The surface in question is one face of a small target protein, where a helix and the edge of a strand region lie side by side. The target is PurS, a subunit of phosphoribosylformylglycinamidine synthase from Actinomycetota, an enzyme of purine synthesis. Structures and outcomes alike come from a prediction model, not from measurement.

The target's sequence: MKATIYITRRPDIADPQGAAVLRGVHDLGFAQVDSIRIDKVITIELGATDLDGARADVEAMCEKLLANPVMEDYRIVLHEDDGDA

The starting antibody Fv, heavy then light: VH: EVQLLESGGGVVQPGGSLRLSCAASGFTLSNSTMNWVRQAPGRGLEWVSAIRGISGRTYYADSVKGRFTISRDNSKNTLYLQMNSLRAEDTAVYYCAKESVLEVPEDYYAAIDYWGQGTLVTVSS VL: DIVMTQSPLSLPVTPGEPASISCRSSQSNPYPGLPDQLDWYLQKPGQSPQLLIYLVSNRLSGVPDRFSGSGSGTDFTLKISRVEAEDVGVYYCMQLSSSRYTFGQGTRLEIK

Predicted structure:
Amino acid sequence: MKATIYITRRPDIADPQGAAVLRGVHDLGFAQVDSIRIDKVITIELGATDLDGARADVEAMCEKLLANPVMEDYRIVLHEDDGDA
Amino acid sequence: EVQLLESGGGVVQPGGSLRLSCAASGFTLSNSTMNWVRQAPGRGLEWVSAIRGISGRTYYADSVKGRFTISRDNSKNTLYLQMNSLRAEDTAVYYCAKESVLEVPEDYYAAIDYWGQGTLVTVSS
Amino acid sequence: DIVMTQSPLSLPVTPGEPASISCRSSQSNPYPGLPDQLDWYLQKPGQSPQLLIYLVSNRLSGVPDRFSGSGSGTDFTLKISRVEAEDVGVYYCMQLSSSRYTFGQGTRLEIK
């Protein structure tokens, strides 16, 4: 089983990395770019047989470690191992 | 079979306190995010609070933050809502609700799909 | 905070005719390529809410195929192709953002 975790900063939280990249993009001559945001994607492989249990474990990893609960939101997607191309 | 059974509703004066219970069966409470949602008489649904499964992290609507506390007792498989400093606008039917993992093509996501029958809280002088 | 705005708030329908309910969110989905976290609930008279459609367009098992959901970004629609008497109740959209759930105001569907 695989889990993909999408982590984004909350809209009201400053993104200094995105701001620095935006300045760099403007310096390169792309003045039409209005905003840049840097997010994270984490891929996890785990040996789980129960979907509810797997979701709960991955959620706990997000709450305890993988996402900053003050500054970030996350979204979990679970994938079946069999049947994937 | 998933079942959620709320209790502890009643009539209380403004400034009073009340604790709601939600007895869960058919699943392990600590494996699911649990929610409280309320509905004032003749009004729409309003989310109140959530508690995450394993982590136990809690979340609150601004309207109840600092006055309400969500908790659970895993040994009793029971969810609680402690309501303090009650106000007339807290008058509502209170539902507990369970999130589950639901299928979309090739993926799985969480959504609230099980609700209790609700318990009525009336705050009046 | 997200504001969810439903229209119409009252929807009288003749049995057998279609119905359409709008839901507008004040914020767009921040996860390009993932389904919007937009769910639809029905509360029949005297009952608890029940999930109908999750992630915009996925019907929960046992929900009749006359119900369909669509939309993206900030605009979402629930359609009933032929309204039946059992469809009477209040329909709510709901969105999850920043660990908070927000419901729309509800649309009361009635048989006229």

Residues are numbered sequentially along each chain, not by an antibody scheme. The heavy chain covers the target's helix, where acidic E59 and E63 sit near A56, A60 and L51, and it reaches across to V77, L78, H79 and E80. The light chain covers Y6, T8, D73 and R75, with R37 at the edge. In each design below, edits are made to the running best, which at first is the starting antibody.

## Heavy D107Y/Y108W, light S99E

What happens when heavy D107 and Y108 become larger aromatics and light S99 becomes acidic? D107 packs against target V77 and hydrogen-bonds to H79. Y108 packs against L51, L78 and E80 and pairs backbone to backbone with L78. Light S99 only grazes R10 and D73.

Prediction: The design ranks worse, so the running best stays. The model gives none of the three new residues a trustworthy position, so no new contacts can be read. Added bulk in the heavy loop may be hard to fit, but the edits are not separated.

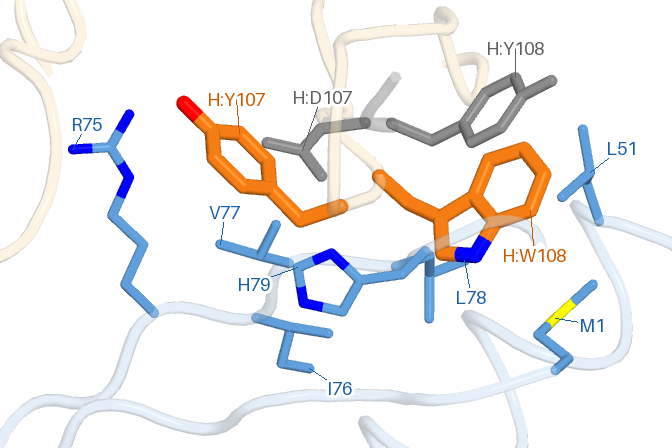
Heavy D107Y and Y108W laid onto the earlier design's pose, near target L51, V77, L78 and H79, with old side chains gray, new ones orange and target residues blue. Here and below, any dashes link polar atoms that lie close in one sampled model; only those that persist from model to model count as bonds in the text.

## Heavy R52K, light Y31F/D36P

Can the heavy chain swap one basic residue for another while the light chain loses a hydroxyl and gains a proline? Heavy R52 packs on target E59 and E63, with a salt bridge to E63. Light Y31 packs on Y6, T8 and R75, and light D36 lies loosely near R75.

Prediction: This design is predicted to be advantageous and becomes the running best. Heavy K52 keeps both glutamates in reach, its salt bridge now to E59. Light F31 also touches I7, D73 and Y74, while P36 has no lasting contact. Less polar phenylalanine plausibly suits the greasy part of this patch, though the three edits share the credit.

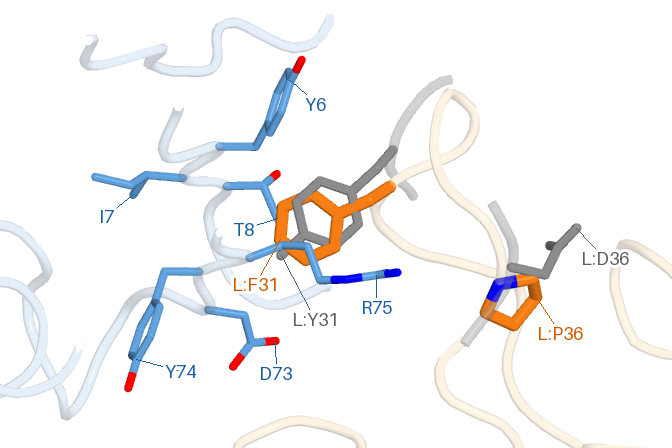
Light Y31F and D36P beside target Y6, I7, T8, D73, Y74 and R75.

## Heavy I54V

Does heavy I54 need its full length? It packs on target A56, D57 and A60, along the helix.

Prediction: The edit is predicted to be tolerated, ranking about level, and is not carried forward. V54 still packs on A56 and A60 but loses D57. Valine is slightly smaller yet equally apolar, which probably explains why so little changes.

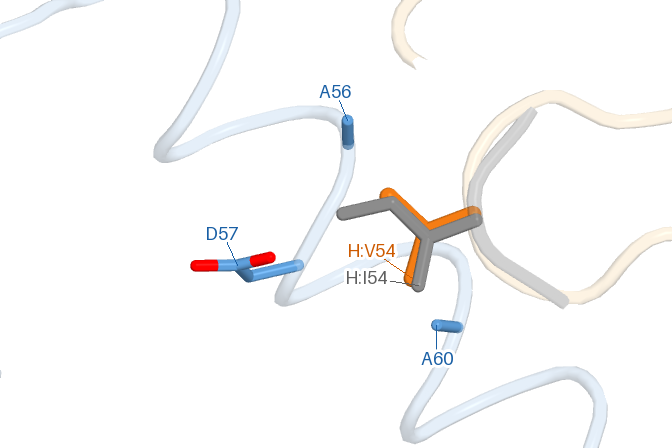
Heavy I54V against target A56, D57 and A60.

## Light S98G

How much does the side chain of light S98 matter? It hydrogen-bonds to target D73.

Prediction: Almost nothing changes in the ranking, and the running best stays. G98 makes only a glancing approach to R10 and D73. The lost hydrogen bond seems to be worth little here, perhaps because it is a single polar contact among many.

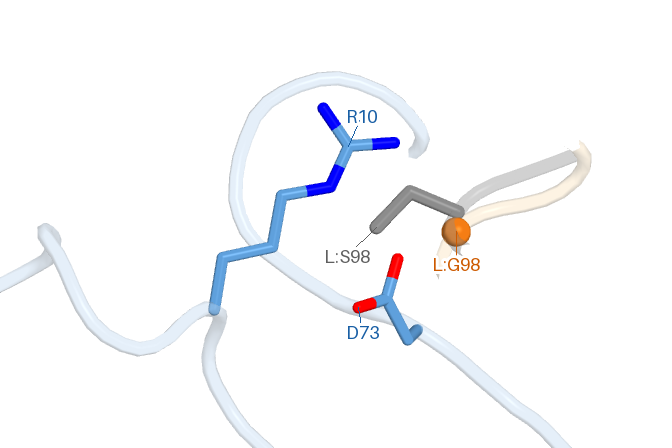
Light S98G near target R10 and D73.

## Heavy P105G

What if a proline in the long heavy loop, with no steady contact to the target, becomes glycine?

Prediction: The edit is predicted to strengthen binding by a large margin, and the design becomes the running best. G105 itself still touches nothing steadily, but neighboring heavy E106 gains a hydrogen bond to target H79. Glycine is more flexible than proline, so the loop may settle better; the contacts alone do not explain so large a gain.

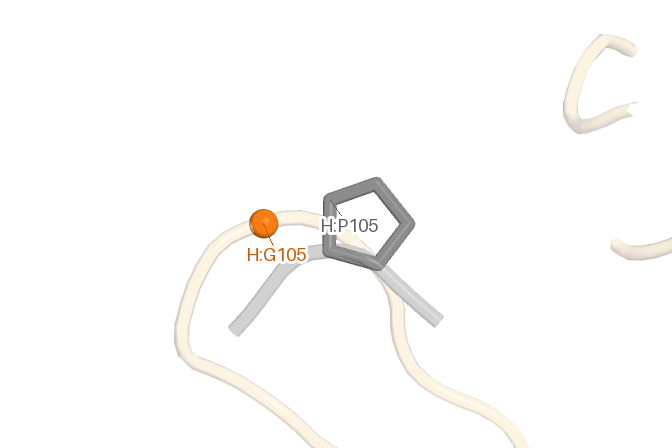
Heavy P105G, with no target residue close enough to be drawn.

## Heavy V101A, light P30N/L34Q

Can apolar contacts be traded for polar ones? Heavy V101 packs on target L51 and R55. Light P30 makes a backbone hydrogen bond to R37, and light L34 packs on Y6, R75 and V77.

Prediction: The trade is predicted to be neutral, and the running best is kept. Light N30 hydrogen-bonds to T8, R37 and the backbone of R9, and packs on P11. Light Q34 bonds to Y6 but no longer reaches R75 or V77. Heavy A101 loses its packing and makes a backbone hydrogen bond to D52. Polar gains and apolar losses may roughly cancel.

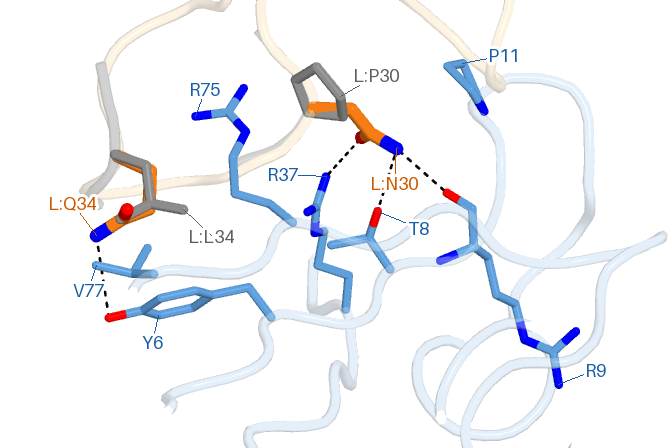
Light P30N and L34Q near target Y6, T8, R9, P11, R37, R75 and V77.

## Heavy I54V/D107Y/Y108N

What if I54V is joined by two edits in the long heavy loop? Heavy I54 touches target A56, D57 and A60; D107 packs on V77; Y108 packs on L51 and L78 and shares a backbone pairing with L78.

Prediction: The design is expected to be a much weaker binder, and the running best stays. V54 keeps A56 and A60, and Y107 packs on V77 and H79. N108 retains only L78, losing L51 and the backbone pairing. I54V is neutral alone on an earlier background, so suspicion falls on the loop edits: small, polar asparagine is a poor stand-in for an aromatic ring, though D107Y may also contribute.

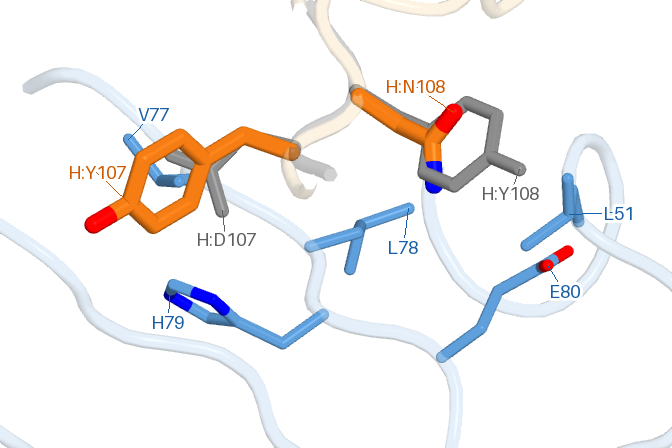
Heavy D107Y and Y108N near target L51, V77, L78, H79 and E80.

## Heavy D107T, light P30W/L34V/Q37W

Do two tryptophans help the light chain? Light P30 makes a backbone hydrogen bond to target R37, L34 packs on Y6, R75 and V77, and Q37 both hydrogen-bonds to R75 and packs on it. Heavy D107 packs on V77.

Prediction: The combination ranks worse and is dropped. Light W30 keeps its backbone bond and adds packing on R37, V34 keeps all of L34's contacts, and W37 packs on R75 without the hydrogen bond. Heavy T107 touches V77 and H79, while heavy E106 loses its bond to H79. Lost polar contacts may outweigh the added bulk, but no single edit can be blamed.

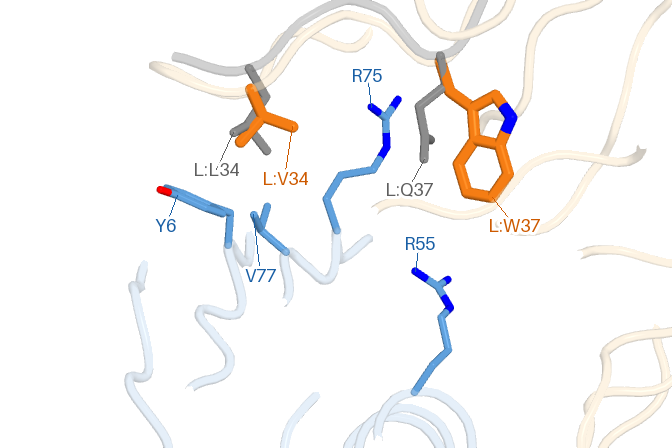
Light L34V and Q37W near target Y6, R55, R75 and V77.

## Heavy S32H

Can heavy S32, which has no steady target contact, gain one as histidine?

Prediction: The edit is predicted to be tolerated, no more, so the running best remains. H32 does pack on target D52, but heavy V101 lets go of L51 and heavy S55 lets go of A60. The new contact may simply be offset by those losses.

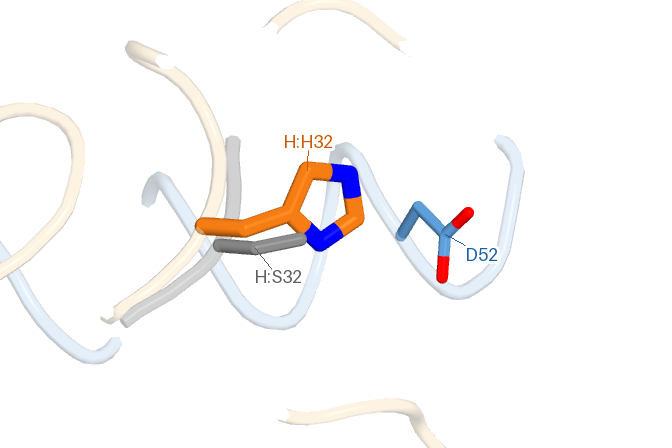
Heavy S32H beside target D52.

## Heavy N31R/E103R/E106S, light S97R

What do three new arginines and a serine do? Heavy N31 packs on target A56, E103 touches nothing steadily, and E106 hydrogen-bonds to H79. Light S97 lies loosely by D73.

Prediction: The design is predicted to boost binding and becomes the running best. Heavy R31 keeps A56, forms a salt bridge with D57 and hydrogen-bonds to the backbone of G53. Heavy R103 forms a salt bridge with E80. Heavy S106 pairs backbone to backbone with E80, and heavy D107 takes up a bond to H79. Light R97 remains a loose neighbor of D73. Positive charge facing D57 and E80 is a likely help, though the edits are untested singly.

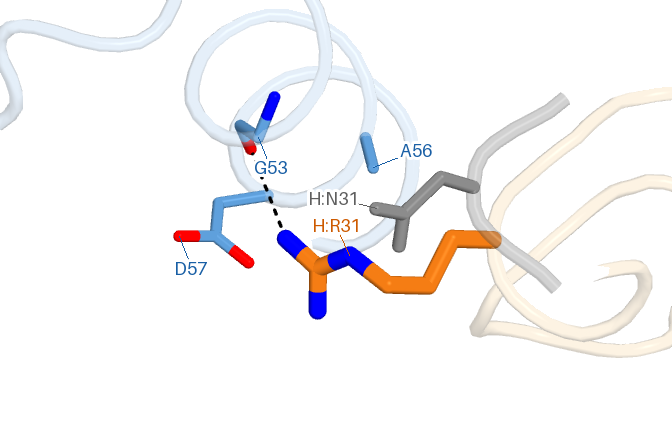
Heavy N31R near target G53, A56 and D57.

## Heavy V101Y/D107V, light S98D

Would a bigger heavy V101, an apolar D107 and an acidic light S98 fit? V101 packs on target L51 and R55, D107 packs on V77 and bonds to H79, and light S98 bonds to D73.

Prediction: This design is predicted to be strongly damaging, and the running best stands. Heavy Y101 trades L51 for L78, and V107 touches V77 and H79 without a hydrogen bond. Light D98 gains a salt bridge to R10 but puts its negative charge close to D73. That repulsion may offset the gain; the size of the drop cannot be assigned to one edit.

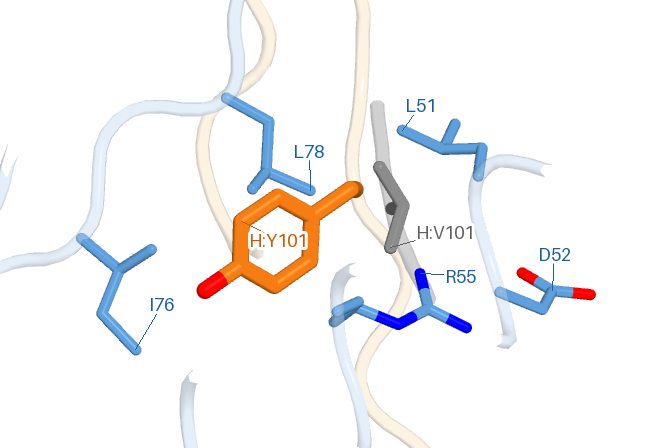
Heavy V101Y near target L51, D52, R55, I76 and L78.

## Heavy G53P

Can heavy G53 become proline, given its backbone hydrogen bond to target E59?

Prediction: The edit ranks about the same and is not adopted. P53 packs on A56 and E59 instead of making the bond. Heavy T33 also loses its hydrogen bond to E59, while heavy K52 gains a salt bridge there. New packing and charge pairing may make up for the lost bonds.

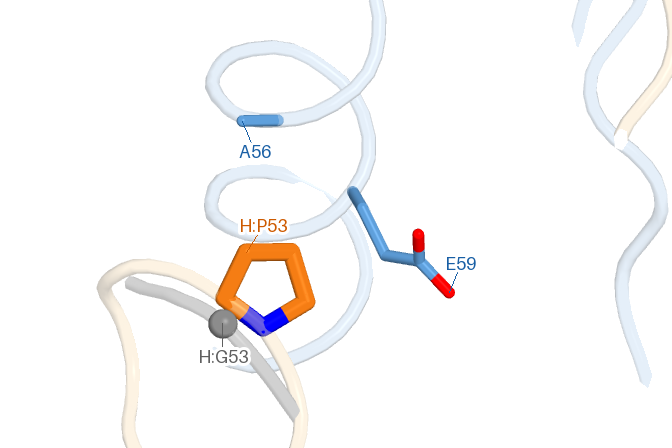
Heavy G53P near target A56 and E59.

## Heavy I54T/V101L/R103Y, light N29Q

How do four modest swaps fare together? Heavy I54 packs on target A56 and A60, V101 packs on L51 and R55, and R103 has a salt bridge with E80. Light N29 barely reaches R75.

Prediction: The design is predicted to weaken binding, and the running best is unchanged. Heavy T54 and L101 hold the same neighbors as before, and light Q29 is no closer to R75. Heavy Y103 has no steady contact. Losing a positive charge opposite E80 is the clearest candidate, but it is not isolated.

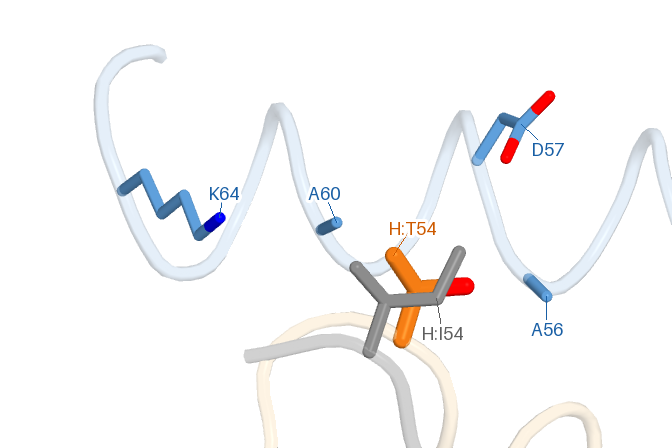
Heavy I54T near target A56, D57, A60 and K64.

## Heavy L29I

Does the shape of heavy L29, which does not steadily touch the target, matter?

Prediction: Hardly; the design ranks level with the running best, which stays. I29 makes no target contact either, though heavy I54 regains D57. The two side chains are alike in size and polarity, so a small effect is unsurprising.

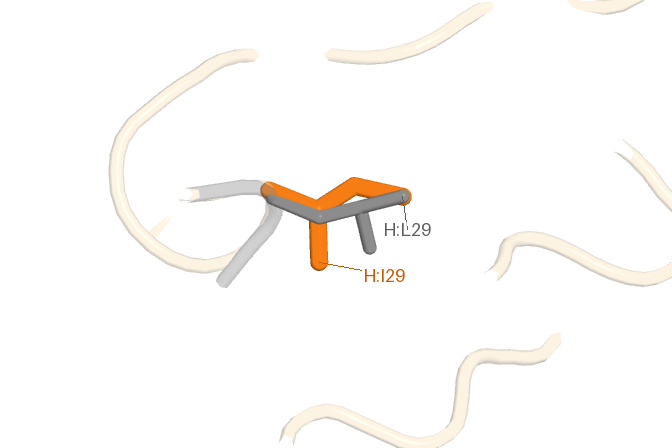
Heavy L29I, with no target residue close enough to be drawn.

## Heavy S32H beside R31

Does histidine at heavy S32 behave differently now that R31 is next door? S32 still has no steady contact of its own.

Prediction: Again the edit is predicted to be neutral and is left out. H32 packs on target D52, but heavy R31 loses both A56 and its salt bridge with D57. One contact seems to be exchanged for others.

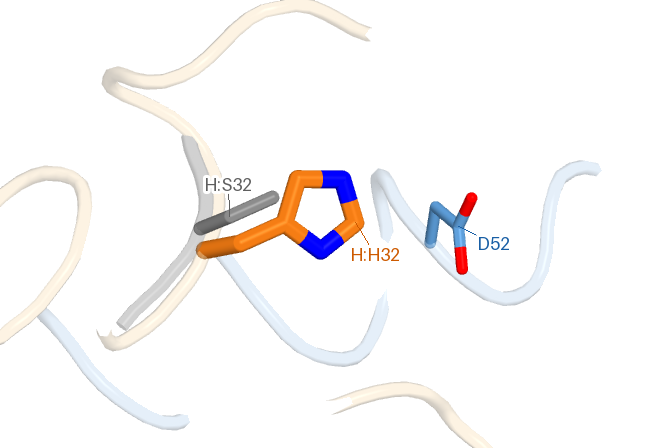
Heavy S32H beside target D52, on the later running best.

## Heavy Y108D

What if heavy Y108 alone becomes acidic? It packs on target L51, L78 and E80 and shares a backbone pairing with L78.

Prediction: This single edit is predicted to diminish binding severely, so the running best stays. D108 keeps only packing on L78; the backbone pairing goes, as does that of heavy S106 with E80. A small, charged side chain is a poor match for L51 and L78, and its negative charge is unlikely to suit nearby E80.

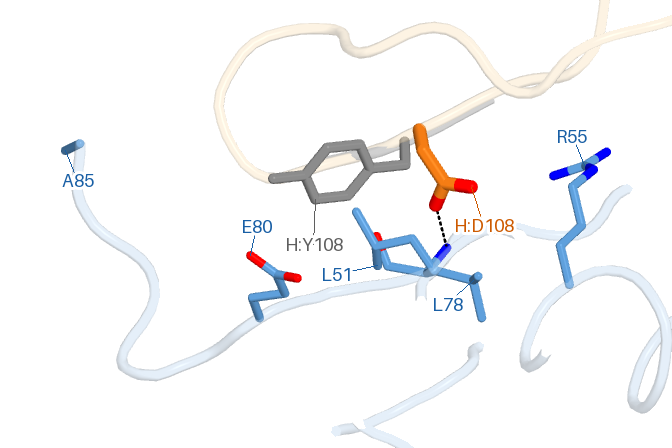
Heavy Y108D near target L51, R55, L78, E80 and A85.

## Heavy K52L/Y59F, light F31Y/S98T

What if the heavy chain gives up a charge and a hydroxyl, and light F31 returns to tyrosine? Heavy K52 packs on target E59 and E63, and Y59 hydrogen-bonds to E63. Light F31 packs on Y6, I7, T8, D73, Y74 and R75, and S98 bonds to D73.

Prediction: The design is expected to be a far weaker binder and is discarded. Heavy L52 still lies on both glutamates but offers no charge, and F59 has no steady contact. Light Y31 loses I7 and D73, while T98 keeps its bond and packs on D73. Poorer polar matching to the glutamates is a plausible cause, with the shares unresolved.

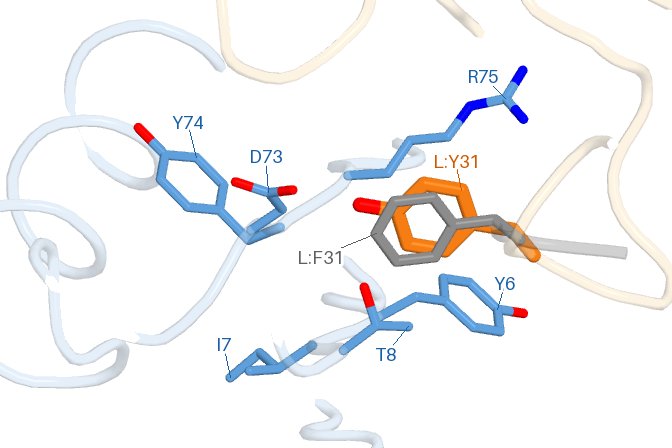
Light F31Y near target Y6, I7, T8, D73, Y74 and R75.

## Heavy S55R/G105F/Y109L, light S98A

Can these four positions take such different side chains? Heavy S55 packs on target E63 and K64, G105 only skims E80, and Y109 packs on V77. Light S98 bonds to D73.

Prediction: The design ranks worse, and the running best holds. Heavy R55 sits near K64, like charge to like, and loses its packing. Heavy F105 still only skims E80, and L109 keeps V77. Light A98 packs on R10 and makes a backbone bond to D73, but light Q37 loses R75 entirely. Repulsion from K64 may contribute, among four untangled edits.

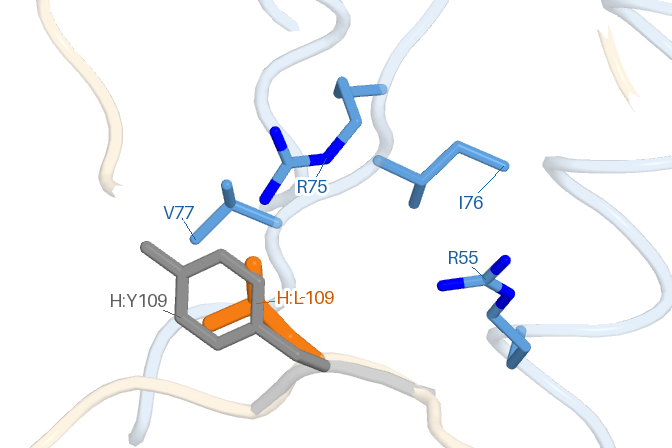
Heavy Y109L near target R55, R75, I76 and V77.

## What this target wants from a binder

The overall best is the design that adds heavy N31R/E103R/E106S and light S97R to the earlier gains. It ranks far better than the starting antibody.

Its sequence, heavy then light: VH: EVQLLESGGGVVQPGGSLRLSCAASGFTLSRSTMNWVRQAPGRGLEWVSAIKGISGRTYYADSVKGRFTISRDNSKNTLYLQMNSLRAEDTAVYYCAKESVLRVGSDYYAAIDYWGQGTLVTVSS VL: DIVMTQSPLSLPVTPGEPASISCRSSQSNPFPGLPPQLDWYLQKPGQSPQLLIYLVSNRLSGVPDRFSGSGSGTDFTLKISRVEAEDVGVYYCMQLRSSRYTFGQGTRLEIK

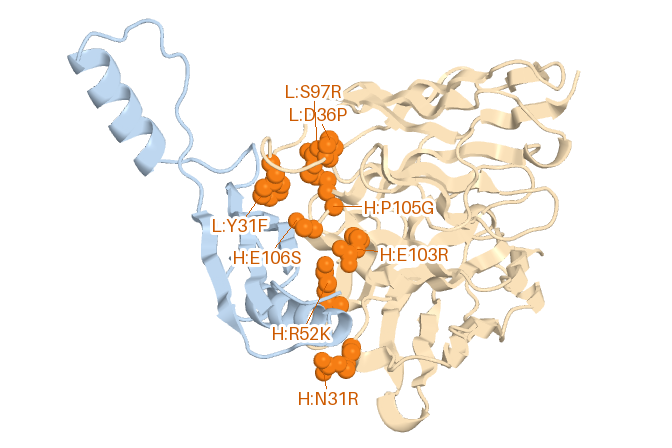
The whole final complex, target pale blue and binder pale orange, with side chains that differ from the start as orange spheres.

The predictions favor an aromatic residue at heavy 108, set against target L51 and L78. Aspartate there is strongly damaging alone, and asparagine and tryptophan appear only in losing combinations, so tyrosine is the safest choice. Next to it, heavy D107 is best left alone: every design that changes it ranks worse, always with other edits.

Facing the acidic helix, a basic residue at heavy 52 and tyrosine at heavy 59 look suitable for E59 and E63. Arginine at heavy 31 and 103 can pair with D57 and E80, though its benefit is seen only in combination. At heavy 55, small serine avoids crowding K64 with another positive charge. Heavy 54 tolerates valine, and glycine at heavy 105 is the clearest single gain, despite having little contact of its own.

On the light chain, phenylalanine at 31 suits the patch around Y6 and I7, and glutamine at 37 can both bond to and pack on R75; neither is tested alone. Light 98 is forgiving of glycine, so effort is better spent elsewhere. What to avoid, on these predictions, is acidic or small polar side chains against L51 and L78, loss of positive charge near the glutamates, and several loop changes at once, which hide the cause of a failure.